Stepwise replacements in a nanobody modelled against a DNA polymerase beta domain protein

The target is the DNA polymerase beta domain region of a protein from Methanoplanus limicola. The site combines a helical face, an adjacent strand and nearby loops, and the binder is a 116-residue nanobody. All structures here are computed, so every effect on binding is a prediction rather than a measurement.

Target sequence: MLNTAKKFSELIRLKFRDKIKDIIVFGSVARHEETEMSDIDILVITKISDFRLKHSIISEAFDMSIESGHYISVKVLDETEYQKKKYLSFFRNISADGIAV

Starting nanobody sequence: EVQLVESGGGLVQAGGSLRLFCAASGFTVSNFDMAWLRQAPGKRREWVALIRTDGSTYYADSVKDRFTISRDNAKNTVSLQMNSLKPEDTAIYFCARPGLRGKFLWGQGTQVTVSS

Numbering runs sequentially along each chain, without an antibody scheme. Initially, the nanobody's framework and CDR3 gather around target Phe62 on the helix, CDR2 reaches the strand at target Val74, and CDR3 meets the loop at target Glu36 and Met37. Each step alters the nanobody and is compared with the working design, the best so far.

Step 1 makes the replacement p.Arg52Tyr in CDR2, where arginine hydrogen-bonds to the backbone of target Val74. Predicted binding is about the same, and the working design stands. Tyrosine keeps that bond, suggesting that it does not require a charged side chain.

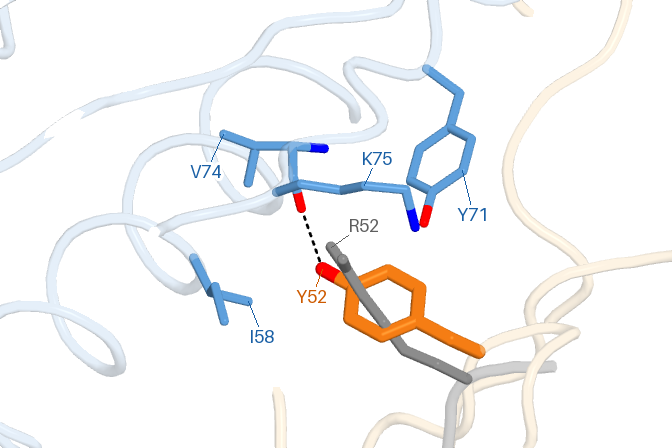
The p.Arg52Tyr replacement near target Val74 and Lys75, with the old side chain gray, the new one orange and target residues blue. The close-ups each come from a single predicted structure, whose polar contacts are dashed; a bond that most other predictions lack is treated as absent in the text.

Step 2 combines p.Arg52Gln, at the same Val74 contact, with p.Arg101Gly in CDR3, where arginine rests against target Met37. This variant is predicted to bind more tightly and becomes the working design. Gln52 keeps the backbone bond and adds one to target Lys75, while Gly101 only grazes the loop. Nanobody Asp33 also gains a hydrogen bond to target Ser73. A neutral amide plausibly suits a lysine neighbour better than arginine does, but this step cannot divide the credit.

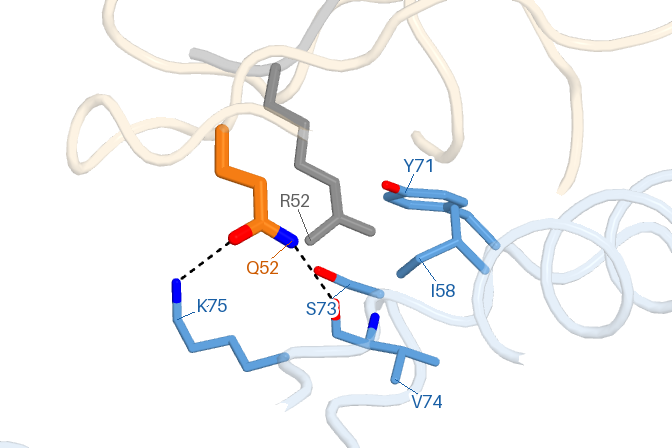
The p.Arg52Gln replacement beside target Ser73, Val74 and Lys75.

Step 3 introduces p.Gly99Ile and p.Gly101Leu in CDR3. The first glycine brushes target Asp39 and Tyr71, the second Glu36 and Met37. The pair is predicted to bind far more weakly and is dropped. No reliable bound arrangement emerges, so contacts offer no explanation, though two bulky side chains could hinder the loop's fit.

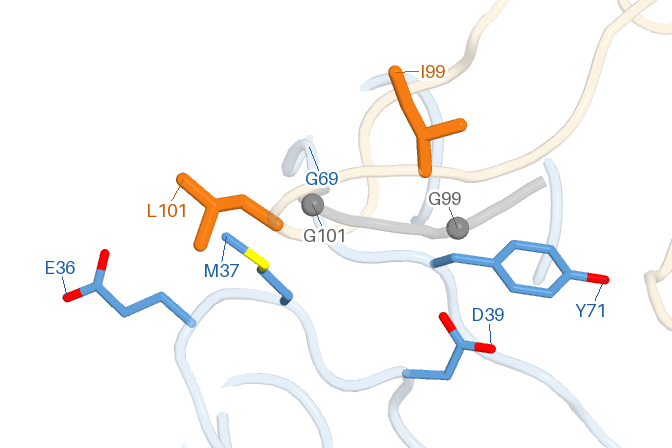
The p.Gly99Ile and p.Gly101Leu replacements with target Glu36, Met37, Asp39 and Tyr71.

Step 4 pairs p.Gly99Ala, again by target Asp39 and Tyr71, with p.Gly102Pro, where glycine skims target Glu36, Gly69 and His70. The result is predicted to bind more weakly. Ala99 remains a marginal contact, Pro102 has no consistent partner, and framework Asp61 loses its hold on target His55. Either replacement may restrict a backbone shape that glycine allows.

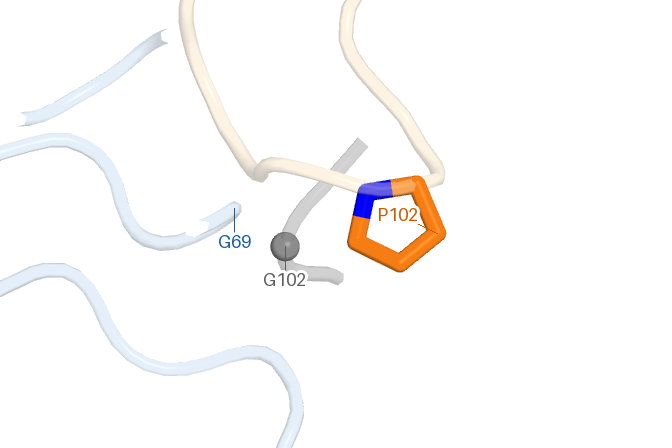
The p.Gly102Pro replacement near target Gly69, with the old binder laid onto the new pose.

Step 5 tests p.Gly102Leu alone, at that light contact with target Glu36, Gly69 and His70. It too is predicted to bind more weakly. Leucine packs against His70, but the hydrogen bonds from nanobody Gln52 to target Lys75 and from Asp61 to target His55 disappear. Accommodating a side chain here seems to shift the wider interface.

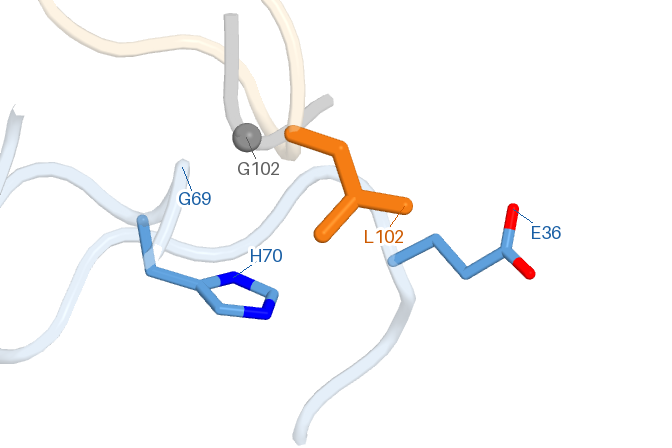
The p.Gly102Leu replacement beside target Glu36, Gly69 and His70.

Step 6 makes p.Tyr58His in CDR2 and p.Leu100Ile in CDR3. The tyrosine lies against target Ile58 and hydrogen-bonds to the Val76 backbone, and the leucine rests on target Met37. With both changed, the nanobody is predicted to bind more weakly. His58 retains Ile58 but loses the bond, probably for lack of reach, and Ile100 makes no lasting contact. Either loss could be responsible.

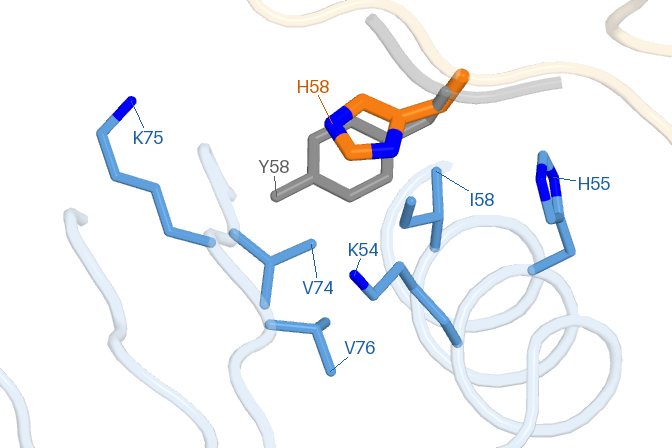
The p.Tyr58His replacement near target Ile58 and Val76.

Step 7 introduces p.Pro98Leu in CDR3, where proline now packs only against target Tyr71. The variant is predicted to bind more tightly and is carried forward as the working design. Leucine touches both Phe62 and Tyr71, although nanobody Leu50 and Phe104 give up packing on target Phe62 and Ile66, respectively. A longer aliphatic side chain probably fills the space by the two aromatic rings better.

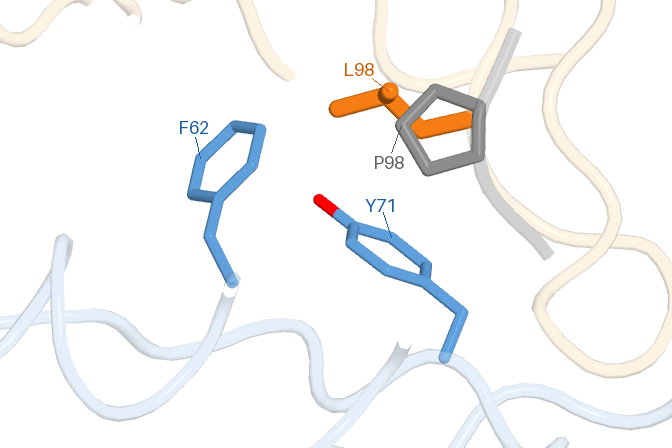
The p.Pro98Leu replacement with target Phe62 and Tyr71.

Step 8 applies p.Gln52Arg to the glutamine that bonds with target Lys75 and the Val74 backbone. This reversal is predicted to bind much more weakly. Arginine keeps the Val74 bond and engages target Ser73, but the Lys75 bond is gone, as are Asp61's contacts with target His55. Being a single change, it shows that glutamine matters in this background. Charge is unlikely to be the whole reason, since neutral tyrosine only matched arginine earlier, and the bond to Lys75 may be the distinction.

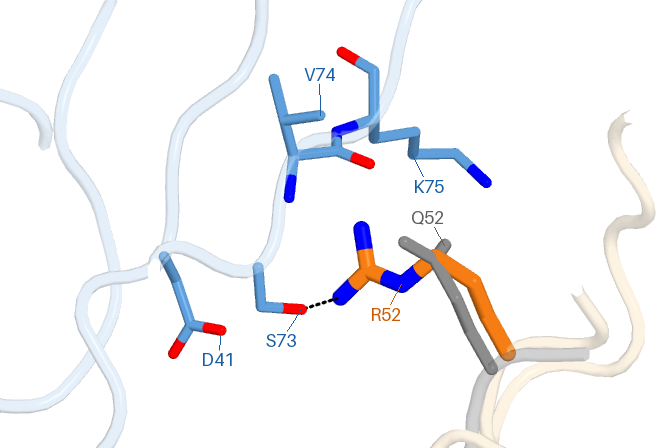
The p.Gln52Arg replacement beside target Ser73, Val74 and Lys75.

Step 9 makes p.Leu50Phe in CDR2, where leucine only grazes target Ile58 and Tyr71. Predicted binding is essentially unchanged, so leucine stays. The ring packs against target Ile58 and Phe62, but nanobody Leu98 loses Phe62, apparently trading one hydrophobic contact for another.

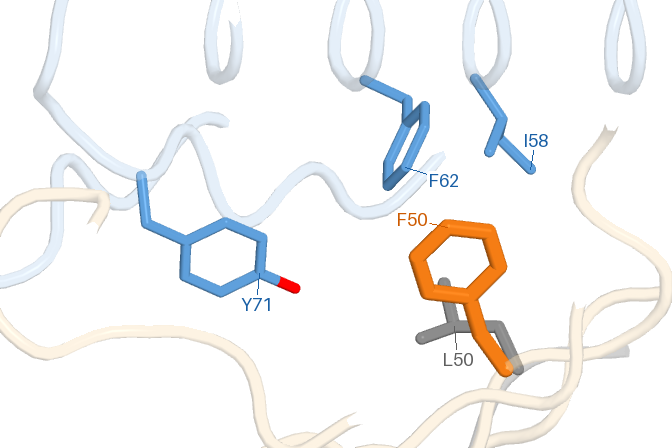
The p.Leu50Phe replacement among target Ile58, Phe62 and Tyr71.

Step 10 combines p.Leu50Gln, at that marginal contact, with p.Phe104Ile in CDR3, where phenylalanine lies against target Phe62 and Tyr71. The combination is predicted to bind more weakly. Gln50 hydrogen-bonds to Tyr71, Ile104 exchanges Tyr71 for Ile66, and the bonds from nanobody Trp47 to target Ser59 and from Gln52 to target Lys75 break. A polar group in a hydrophobic patch, the missing ring, or both may be the cost.

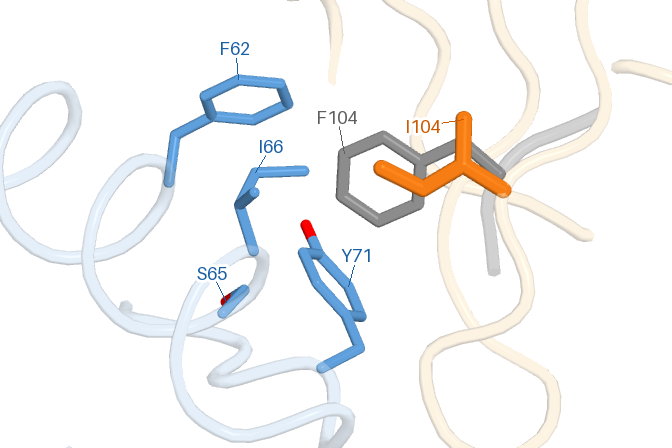
The p.Phe104Ile replacement near target Phe62, Ile66 and Tyr71.

Step 11 applies p.Leu100Pro to the CDR3 leucine resting on target Met37. The nanobody is then predicted to bind far more weakly. Proline merely brushes Met37 and Asp39, and Asp61 again leaves target His55. Lost packing and a constrained backbone probably both contribute.

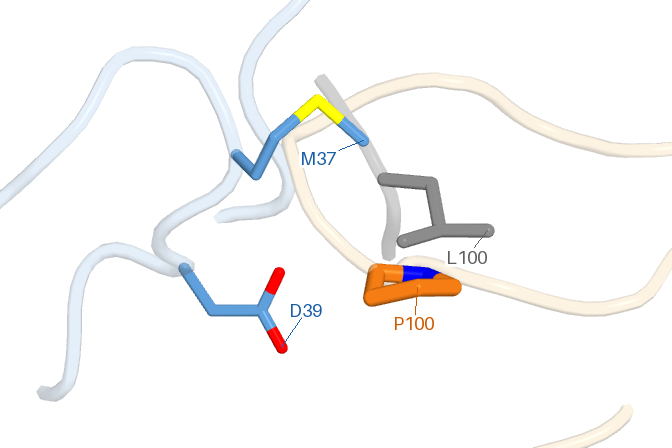
The p.Leu100Pro replacement near target Met37 and Asp39.

Step 12 joins p.Ser56Arg and p.Tyr58His in CDR2. The serine has slight contact with target Lys75, and the tyrosine holds target Ile58 and the Val76 backbone. This variant is predicted to bind much more weakly. Arg56 brings positive charge close to Lys75, His58 lacks the Val76 bond, and Gln52 loses its bond to Lys75. Repulsion plausibly compounds the loss of tyrosine, though neither is tested alone.

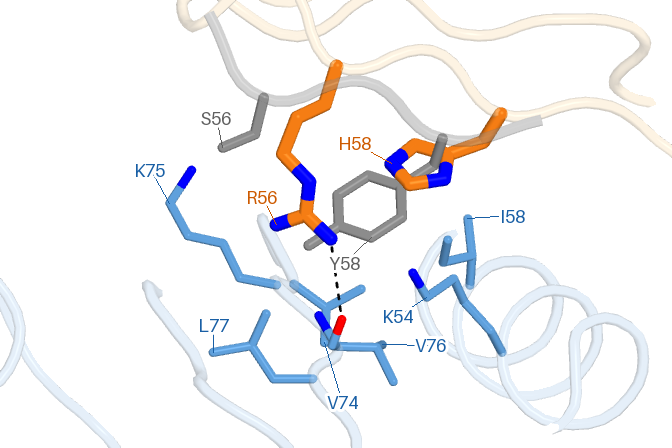
The p.Ser56Arg and p.Tyr58His replacements near target Ile58, Lys75 and Val76.

Step 13 makes p.Thr28Ser and p.Phe32Tyr in CDR1, where neither residue consistently touches the target. The pair is predicted to bind about as tightly as the working design and is not kept. The new residues also lack stable contacts, as fits conservative changes outside the interface.

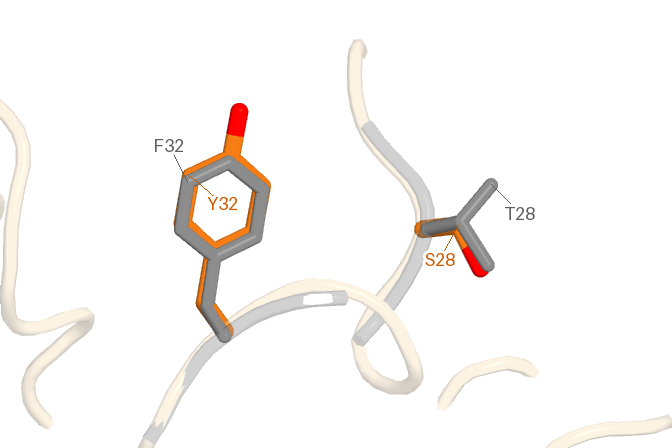
The p.Thr28Ser and p.Phe32Tyr replacements, with no target residue close enough to draw.

Step 14 introduces p.Leu98Phe and p.Gly101Arg. The leucine packs against target Phe62 and Tyr71, while the glycine skims the loops around target Glu36 and His70. Together they are predicted to bind more weakly. Arg101 gains a salt bridge to Glu36 and a hydrogen bond to His70, and Phe98 keeps both aromatic partners, but nanobody Phe104 loses Phe62. Crowding by the larger ring could outweigh the polar gains, although arginine may itself disturb the loop.

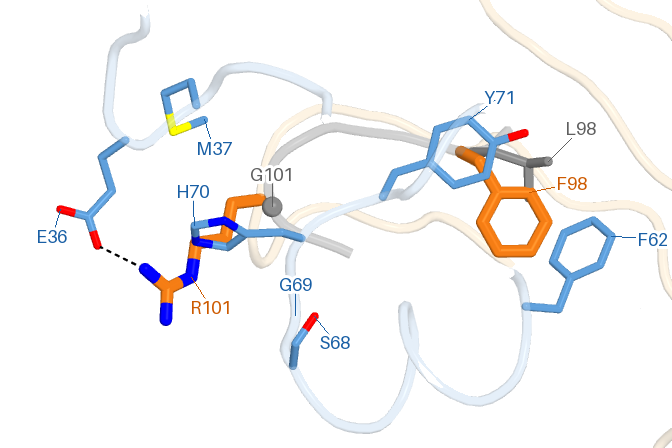
The p.Leu98Phe and p.Gly101Arg replacements with target Glu36, Phe62, His70 and Tyr71.

Step 15 pairs p.Tyr58Pro with p.Phe104Ile, removing the rings that contact target Ile58 and Val76, and Phe62 and Tyr71, respectively. The variant is predicted to bind more weakly. Pro58 still meets Ile58 but has no hydroxyl for the Val76 bond, and Ile104 only grazes Ile66. Both smaller residues appear to leave the target less well covered.

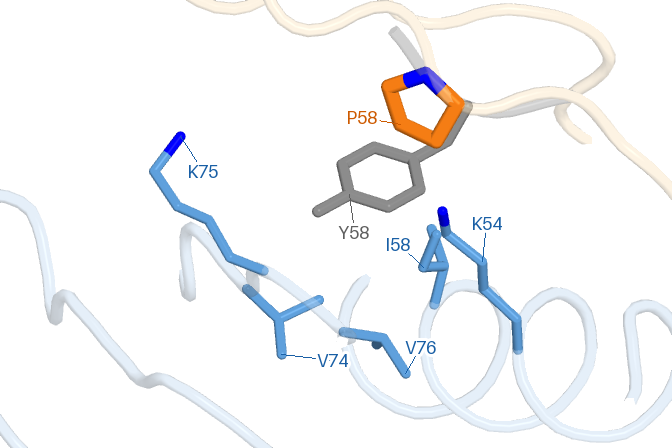
The p.Tyr58Pro replacement near target Ile58 and Val76.

Step 16 makes p.Leu100Lys, at the contact with target Met37, and p.Phe104Leu, at the contact with target Phe62 and Tyr71. These replacements are predicted to bind more weakly as well. Lys100 still packs against Met37, presumably through its methylene groups, while Leu104 swaps Tyr71 for Ile66 and nanobody Leu98 loses Phe62. Every aliphatic residue tried at 104 forfeits Tyr71, which suggests a role for the ring, but each comes with a second replacement.

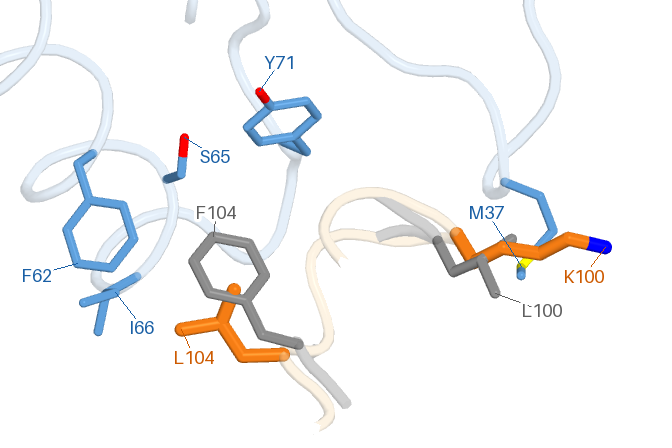
The p.Leu100Lys and p.Phe104Leu replacements near target Met37, Phe62, Ile66 and Tyr71.

Step 17 applies p.Gly99Tyr to the glycine that lightly touches target Asp39 and Tyr71. The product is predicted to bind far more weakly. Tyrosine packs against Met37, Asp39 and Tyr71 and hydrogen-bonds to the Met37 backbone, yet nanobody Tyr58 loses its bond to target Val76. The added contacts may come at the price of loop strain or a displaced binder.

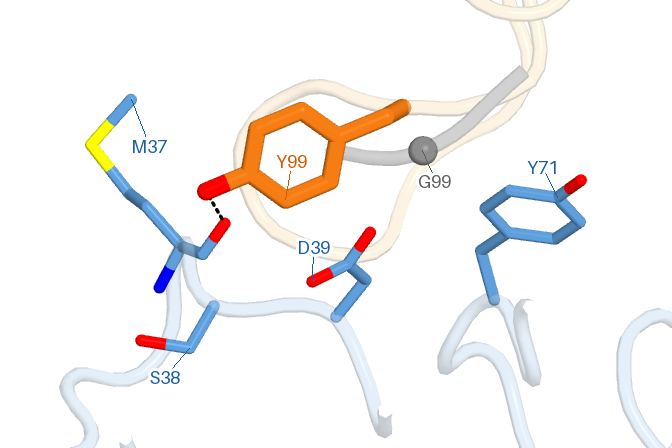
The p.Gly99Tyr replacement among target Met37, Asp39 and Tyr71.

The best design overall is that of step 7, carrying p.Arg52Gln, p.Pro98Leu and p.Arg101Gly. It has a confidently modelled interface and is predicted to bind far more tightly than the starting nanobody.

Final nanobody sequence: EVQLVESGGGLVQAGGSLRLFCAASGFTVSNFDMAWLRQAPGKRREWVALIQTDGSTYYADSVKDRFTISRDNAKNTVSLQMNSLKPEDTAIYFCARLGLGGKFLWGQGTQVTVSS

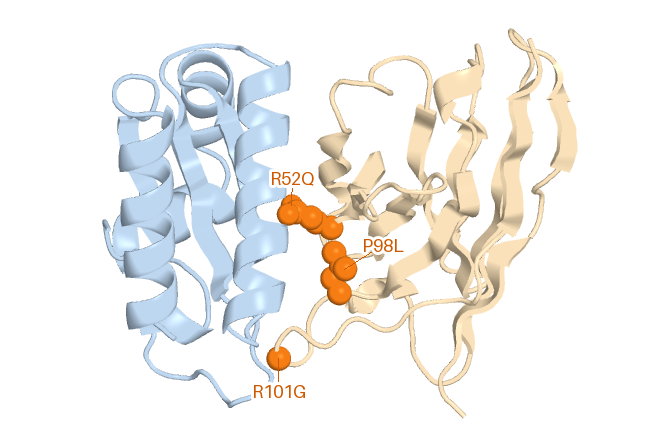
The final complex, with the target pale blue, the binder pale orange and side chains that differ from the start as orange spheres.

For this target, the predictions favor hydrophobic cover of Phe62 and Tyr71 by nanobody Leu98 and, less certainly, an aromatic residue at 104. Along the strand they favor glutamine at 52, bonding to target Val74 and Lys75, and probably tyrosine at 58, spanning target Ile58 and the Val76 backbone. In CDR3 they favor leucine at 100 against target Met37, flanked by glycines at 99, 101 and 102, with the evidence at 101 coming only from paired changes.

The modelled interface also relies on positions never varied: nanobody Trp47 lies along the helix, Asp33 bonds to target Tyr71 and Ser73, and Arg44, Asp54 and Asp61 form salt bridges with target Asp63, Lys75 and Arg52, respectively. The predictions argue against arginine near target Lys75, proline at nanobody position 100, and bulky side chains at 99 or 102, even where these add contacts.